# Designing a minibinder for a Pseudomonas acetyltransferase

The surface this binder covers on a Pseudomonas acetyltransferase runs from a strand near the target's C-terminus, across a sheet studded with arginines and aromatic rings, to neighboring helices and loops. Every structure and outcome here is a model's prediction, not a laboratory measurement.

The target sequence: MTTPARWQPADDAEGLPFARALTRRTMTPYYTRYELLWRDEDYDAGWSWRENYLLMGPDGPLGYISLTQDPRALYIREFHLIDTARRQGQGTAALKEAFELAARRGLSAVRLTVFKANPAQRLYERQGFAVVGEDGCFWRMERNVETTVSGDRIGTRTAWRAG

The starting binder, 77 residues long: MEGKKYKIKEIIYDEEKKSYIVILEAEDGEIVAVELPEDAWVSGPVMLAPVKDGYALLIYENYSGIKRYKVYKVKLE

Backbone model:
């Protein structure tokens, strides 16, 4: 039994290079399949607007997760594990932590985008995600979460502010 | 036609209208607001480009190093 990775805020000095390299390596087969081009500047532009966390094991980072949110949902923008961390429950554990985080923030859903060819779709379906739309070569997937916060005190509006 | 880049400053969901109001800030400090349907998945950065009878809002879709945009026709407040 492996211990779930600890979420550690990722910095730009060491976290970004690790996450960029892991993501490029992991996603290259899909780029080749769909005739897409990887660009570091496009990756880095996304990174700067996200909540980025290293998924830390006892001997170093096992992966990372990047999040955004709006007033209703938590979005998993990137989620990747190193090869040796796969097959050991770390993906499931990180997803469960994301569900708990969404609930603590009063969000009612977790959302993600996945390549249609990516077998990770089956993992997401087993974790309660359903396809709710598509965008070219991608599925849009969503899992509802039970919110434990009913603290929307501002009439018909809820807000998220970049901070 | 060229677009202007903005970061997302605030996202407001209005349950009565079933829509988002998204507050955008440009590097030069300009603040604008746009309305989006409730099925929009909003993420920054974004661009606004003038088009006939309004603006095109290009929302950067996040997938790993890919420059992709979802486009909405919007009006500024």
């Amino acid at each position: 039994m492996t211990t779930p990775a600890r979420w550690q805020p990722a910095d730009d000095a060491e976290g970004l290079p690790f996450a960029r390299a892991l993501t490029r390596r992991t996603m290259t087969p899909y780029y080749t399949r769909y005739e897409l081009l990887w660009r570091d500047e496009d990756y880095d532009a996304g990174w700067s607007w996200r909540e980025n966390y290293l998924l830390m094991g006892p001997d170093g980072p096992l992966g990372y997760i990047s999040l955004t949110q709006d007033p209703r949902a938590l979005y998993i923008r990137e989620f990747h594990l190193i090869d040796t961390a796969r097959r050991q429950g770390q993906g499931t554990a990180a997803l469960k932590e994301a569900f708990e985080l969404a609930a603590r923030r009063g969000l009612s859903a977790v959302r993600l985008t996945v390549f249609k060819a990516n077998p990770a779709q089956r993992l997401y379906e087993r974790q309660g995600f359903a396809v709710v739309g598509e965008d070219g070569c991608f599925w849009r997937m969503e899992r509802n979460v039970e919110t434990t916060v009913s603290g929307d005190r501002i009439g018909t509006r809820t807000a998220w502010r970049a901070g | 036609m060229e677009g202007k880049k903005y970061k997302i400053k605030e996202i407001i969901y209005d349950e009565e209208k079933k829509s988002y109001i998204v507050i955008l800030e440009a590097e030069d400090g300009e603040i604008v607001a746009v309305e989006l349907p409730e099925d929009a998945w909003v993420s920054g950065p974004v661009m606004l480009a003038p088009v006939k009878d309004g603006y095109a809002l290009l929302i950067y879709e996040n997938y790993s190093g890919i420059k992709r945009y979802k486009v909405y026709k919007v009006k500024l407040e």

At the outset, the binder's first strand pairs backbone to backbone with the target's tail, from Thr156 to Ala162. Binder Trp41 rests on the sheet, while the turn between binder strands five and six reaches target Tyr31 and Glu78. Each round edits the parent, meaning the best design so far.

1. What does Asn62→Gln/Gly65→Ile do? Predicted affinity decreases. Binder Gln62, at the end of strand five, only grazes the target, much as asparagine did. In the turn, Gly65 shares a backbone hydrogen bond with target Arg39, which Ile65 loses, and neighboring contacts with target Tyr31 go too. The turn may need glycine's flexibility. The parent stays.

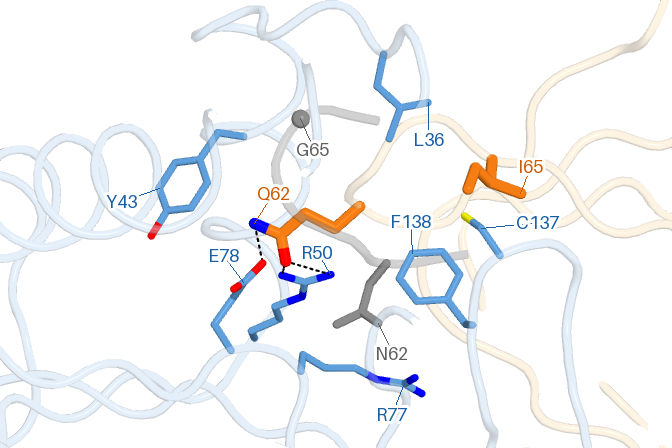
Asn62→Gln/Gly65→Ile near target Arg50, Arg77 and Phe138, with the old binder laid onto the new pose, old side chains gray, new ones orange and target residues blue. Each close-up shows one of several predicted models, with close polar atoms joined by dashes; a bond that most other predictions lack is treated as absent in the text.

2. How does Glu10→Ile/Ile21→Lys fare? Predicted affinity is about the same, so the parent is kept. On the first strand, Ile10 gives up glutamate's salt bridge to target Arg161 but still lies against that residue, suggesting the bridge is dispensable. On the second strand, Lys21 loses only a faint contact with target Arg157.

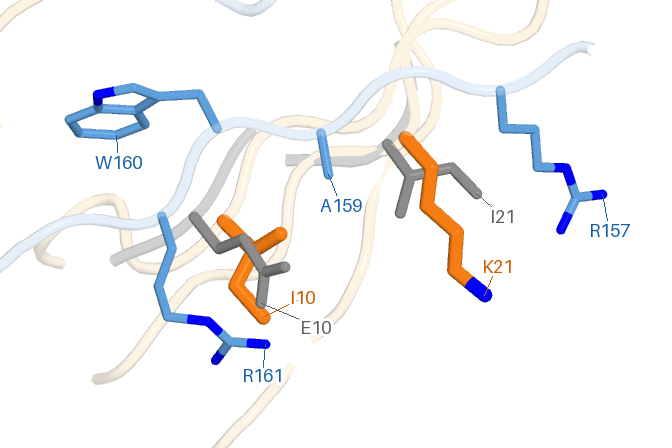
Glu10→Ile/Ile21→Lys beside target Arg157, Trp160 and Arg161.

3. What about Ser43→Trp/Arg68→Tyr? The design is predicted to bind more tightly and becomes the parent. Loop residue Ser43 hardly reaches the target, whereas Trp43 lies against target Tyr75 and Arg77. On strand six, Tyr68 trades arginine's salt bridge with target Asp135 for close packing there, and keeps contact with target Phe138. Either ring could help by covering more surface.

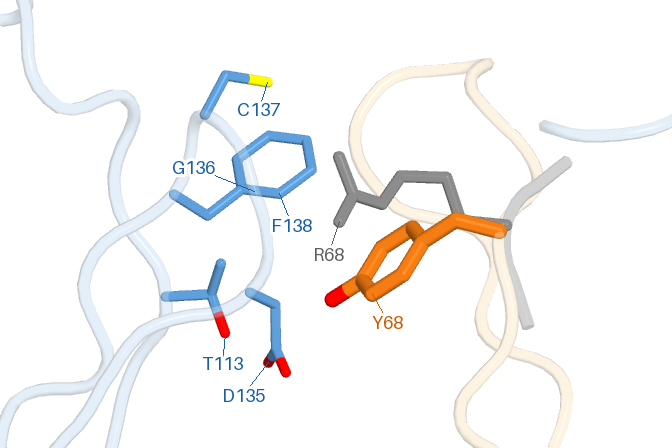
Arg68→Tyr beside target Asp135 and Phe138.

4. What follows from Glu10→Asp/Tyr13→Ala/Glu16→Arg? Predicted affinity falls sharply, and the edits are dropped. Asp10 only brushes target Arg161. Ala13 loses tyrosine's packing against target Pro71 and Arg72, along with its backbone bond to target Thr158, and Arg16 in the following loop leaves target Thr156. Backbone bonds to target Trp160 and Ala162 also vanish, as though the strand were unzipping.

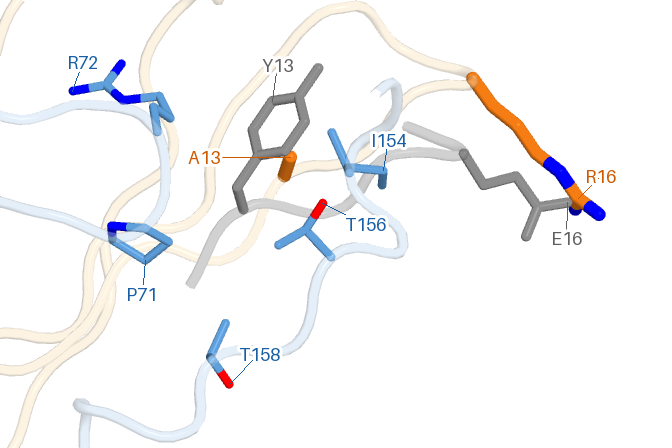
Tyr13→Ala/Glu16→Arg near target Pro71, Arg72, Thr156 and Thr158.

5. Does Glu61→Arg/Asn62→Phe change the picture? The predicted effect is neutral, and the parent stands. On strand five, Arg61 swaps a salt bridge with target Arg77 for one with target Asp135, but sits near the like charge of target Arg140. Phe62 keeps asparagine's contacts and adds target Ala45. A gain and a cost may be cancelling.

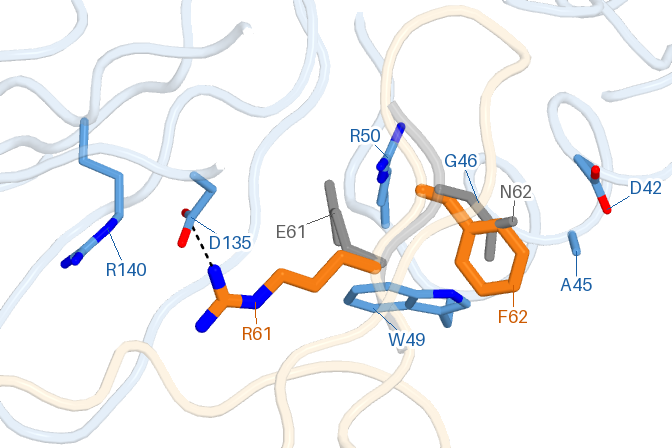
Glu61→Arg/Asn62→Phe among target Ala45, Gly46, Asp135 and Arg140.

6. What happens with Asn62→Glu/Gly65→Lys? This design is less likely to bind, by the model, and is set aside. Glu62 forms salt bridges with target Arg50 and Arg77, and Lys65 with target Asp135. In exchange, position 62 leaves target Asp42 and Gly46, and position 65 again loses its backbone bond to target Arg39. The new charge pairs apparently fail to compensate.

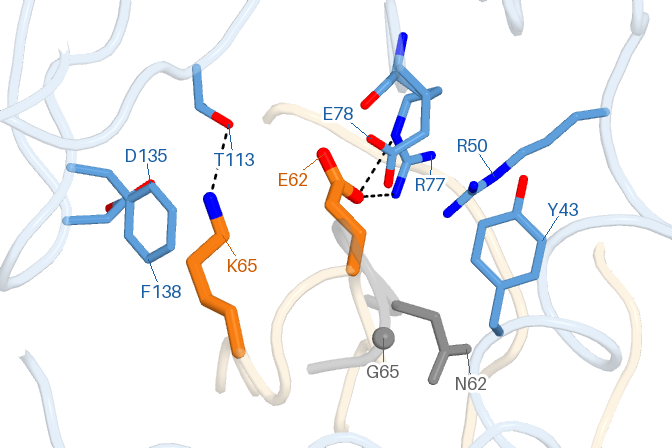
Asn62→Glu/Gly65→Lys near target Arg50, Arg77 and Asp135.

7. How does Glu38→Phe/Glu61→Lys/Asn62→Glu turn out? Predicted affinity is far lower, so the parent remains. In the parent, loop residue Glu38 makes a backbone hydrogen bond to target Arg72, Glu61 pairs with target Arg77, and Asn62 touches the target helix around Gly46. The model cannot place the edited binder reliably, so contacts cannot tell us which edit is responsible.

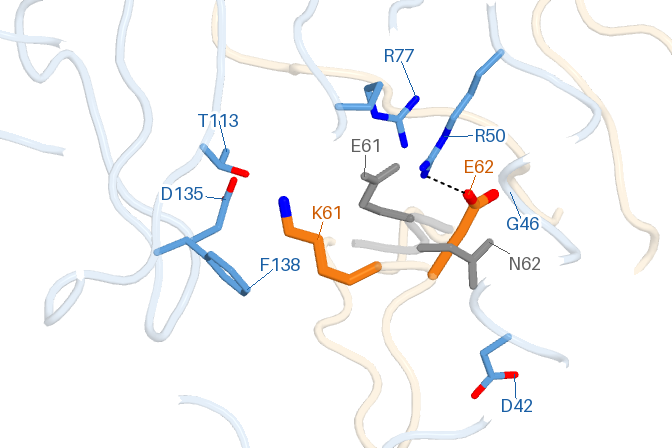
Glu61→Lys/Asn62→Glu with target Gly46, Arg50, Arg77 and Asp135.

8. What comes of Ile11→Val/Tyr13→Phe? The design is predicted to bind much more weakly and is discarded. Val11 keeps target Pro71 but loses Asp70 and Trp160, while Phe13 keeps target Arg72 but loses Pro71 and Thr158. Only a methyl and a hydroxyl are removed, yet backbone pairing breaks at both positions. These side chains may hold the first strand in register.

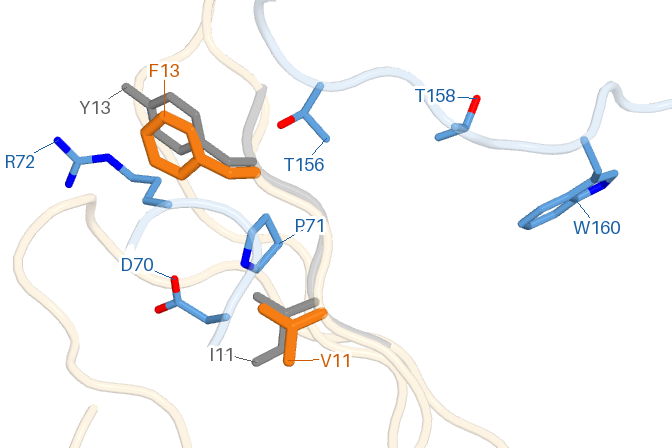
Ile11→Val/Tyr13→Phe near target Pro71, Arg72, Thr158 and Trp160.

9. Where does Lys9→Glu/Tyr20→Glu lead? The predicted effect is strongly negative, and the parent is unchanged. On strand two, Glu20 replaces tyrosine's hydrogen bond to target Arg72 with a salt bridge. Glu9, however, lacks the backbone bond to target Ala162, and binder Ile11 parts from target Trp160. The lost pairing probably outweighs the new bridge.

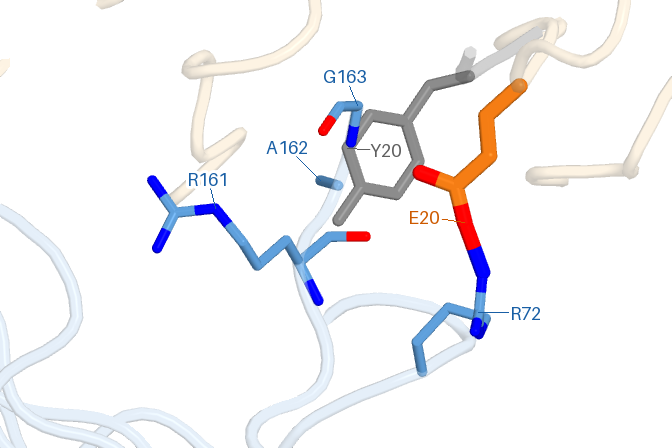
Tyr20→Glu beside target Arg72, with the old binder laid onto the new pose.

10. What is the effect of Ile11→Thr/Tyr68→Leu? Predicted affinity is lower, and neither edit is kept. Like valine, the smaller Thr11 holds only target Pro71, losing both its packing and its backbone bond with target Trp160. Isoleucine's extra reach may matter here. Leu68 still meets target Phe138 but not Asp135, so it may share the cost.

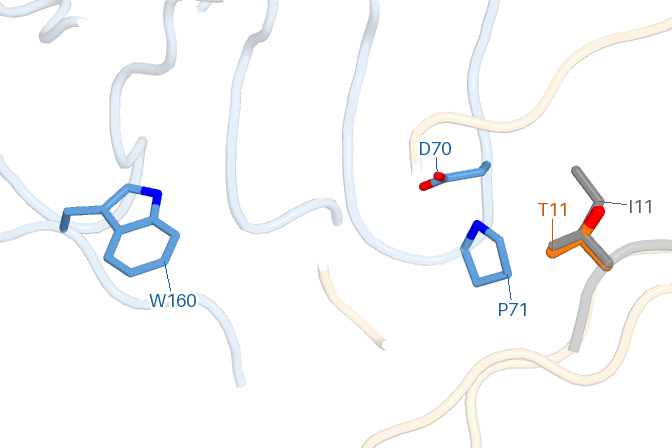
Ile11→Thr beside target Asp70, Pro71 and Trp160.

11. And Ile8→Val/Glu61→Tyr/Ile66→Phe? Predicted affinity increases, making this the new parent. Tyr61 exchanges the salt bridge to target Arg77 for a hydrogen bond to target Arg140. On strand six, Phe66 keeps target Leu36 and shifts its packing from target Tyr31 to Phe138, a natural partner for an aromatic ring. Val8 stays as peripheral as isoleucine, so the rings are the likelier contributors.

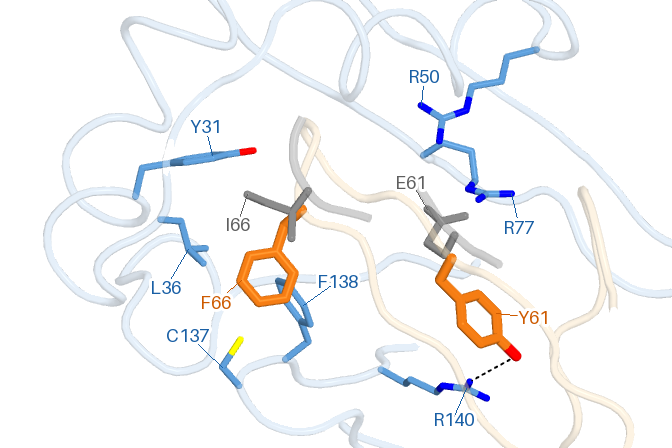
Glu61→Tyr/Ile66→Phe near target Tyr31, Leu36, Phe138 and Arg140.

12. What does Tyr20→Phe/Ser64→Tyr bring? The model predicts weaker binding, so the parent carries on. Phe20 touches target Asp70 and Arg72 but cannot make tyrosine's hydrogen bond. In the turn, Tyr64 spreads onto target Phe115 and Phe138, yet loses serine's backbone bonds to target Tyr31 and Glu78. Binder Tyr61 also releases target Arg140. The added bulk may disturb a close polar fit.

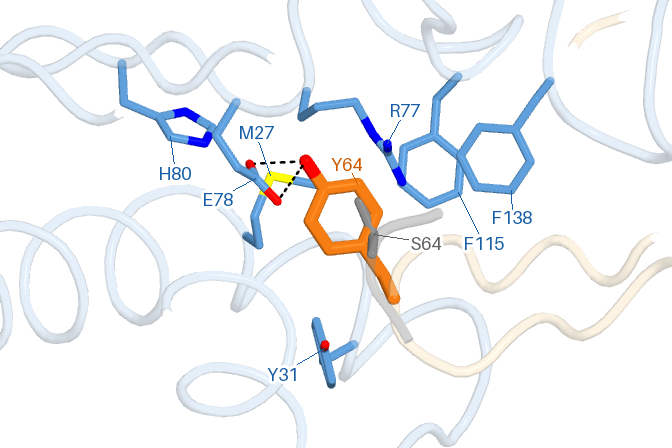
Ser64→Tyr among target Tyr31, Glu78, Phe115 and Phe138, with the old binder laid onto the new pose.

13. What does the model make of Trp43→Asp/Asn62→Phe? Predicted affinity is higher, and both edits pass into the parent. Asp43 leaves target Tyr75 but forms salt bridges with target Arg50 and Arg77 and a hydrogen bond to target Trp49. Phe62 lies along the target helix, against Asp42, Ala45, Gly46 and Trp49. Since Phe62 also appeared in the neutral round 5, its value may depend on its neighbors.

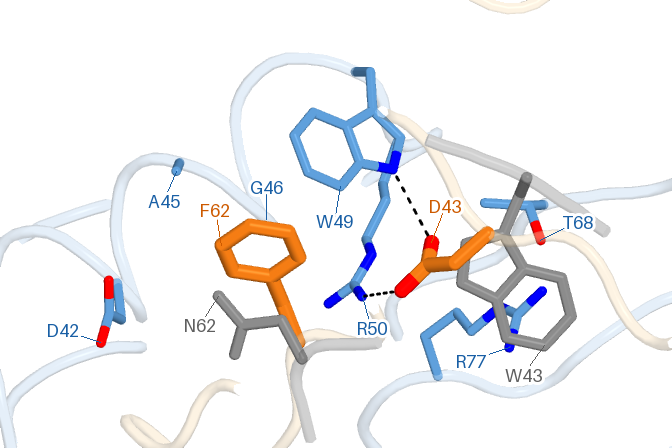
Trp43→Asp/Asn62→Phe near target Gly46, Trp49, Arg50 and Arg77.

14. How about Glu10→Arg/Tyr61→Arg? The predicted effect is negative, and the parent holds. Arg10 loses contact with target Arg161, plausibly through repulsion, and nearby backbone pairing breaks. Arg61 again bridges to target Asp135, but it now sets a positive charge beside target Arg140, where tyrosine made a hydrogen bond.

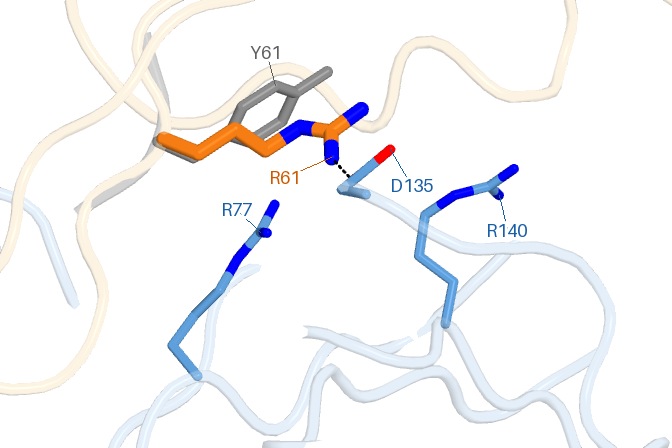
Tyr61→Arg between target Arg77, Asp135 and Arg140.

15. What results from Glu10→Asp/Tyr13→Arg/Phe66→Met? Predicted affinity drops, and the edits are left behind. Met66 preserves packing with target Leu36 and Phe138 and adds target Tyr31, so the trouble probably lies in the first strand. There Asp10 loses target Arg161, Arg13 makes none of tyrosine's contacts, and the pairing with target Trp160 and Ala162 is gone.

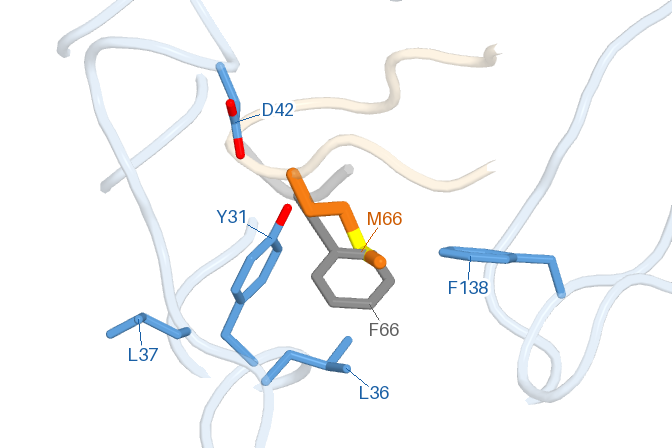
Phe66→Met near target Tyr31, Leu36 and Phe138.

16. What does Val8→Leu/Ala40→Ser do? The design is less likely to bind, by the model, and the parent is retained. Leu8 loses valine's faint contact with target Trp160 and Ala162, while loop residue 40 shifts from grazing target Tyr75 to grazing Arg140. These marginal contacts explain little, though binder Lys9 and Glu10 also let go of the target's tail.

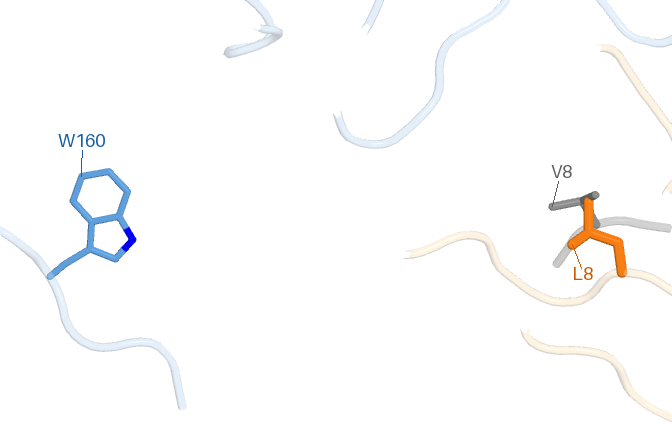
Val8→Leu near target Trp160.

The best design comes from round 13 and carries Ile8→Val/Ser43→Asp/Glu61→Tyr/Asn62→Phe/Ile66→Phe/Arg68→Tyr relative to the start. It is predicted to bind much more tightly than the starting binder, and the model is confident in its interface.

The final sequence: MEGKKYKVKEIIYDEEKKSYIVILEAEDGEIVAVELPEDAWVDGPVMLAPVKDGYALLIYYFYSGFKYYKVYKVKLE

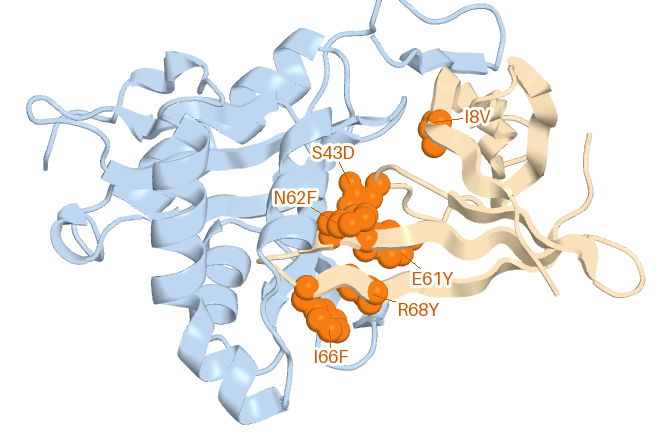
The whole final complex, with the target pale blue, the binder pale orange and side chains that differ from the start as orange spheres.

## What this target wants from a binder

The predictions favor an intact strand pairing with the target's tail, made by the backbone of binder residues 9, 11, 13 and 15. Ile11 and Tyr13 appear to support it by packing around target Pro71. Binder position 10 tolerates glutamate or isoleucine, both of which contact target Arg161, while designs with aspartate or arginine there fare worse.

Across the rest of the surface, the model favors aromatic side chains: binder Phe62 along the target helix, Tyr61 beside target Arg140, and Phe66 and Tyr68 around target Phe138. Binder Trp41 and Tyr63 also make broad contact, though neither is varied here. A short acid at binder position 43 suits target Arg50 and Arg77, and the turn seems to prefer small residues, Ser64 and Gly65.

The predictions argue against shrinking binder Ile11, replacing Tyr13, enlarging the turn, or adding positive charge beside the target's arginines. New salt bridges do not rescue the designs that lose backbone hydrogen bonds. Because edits always arrive in groups, these preferences for individual positions remain inferences.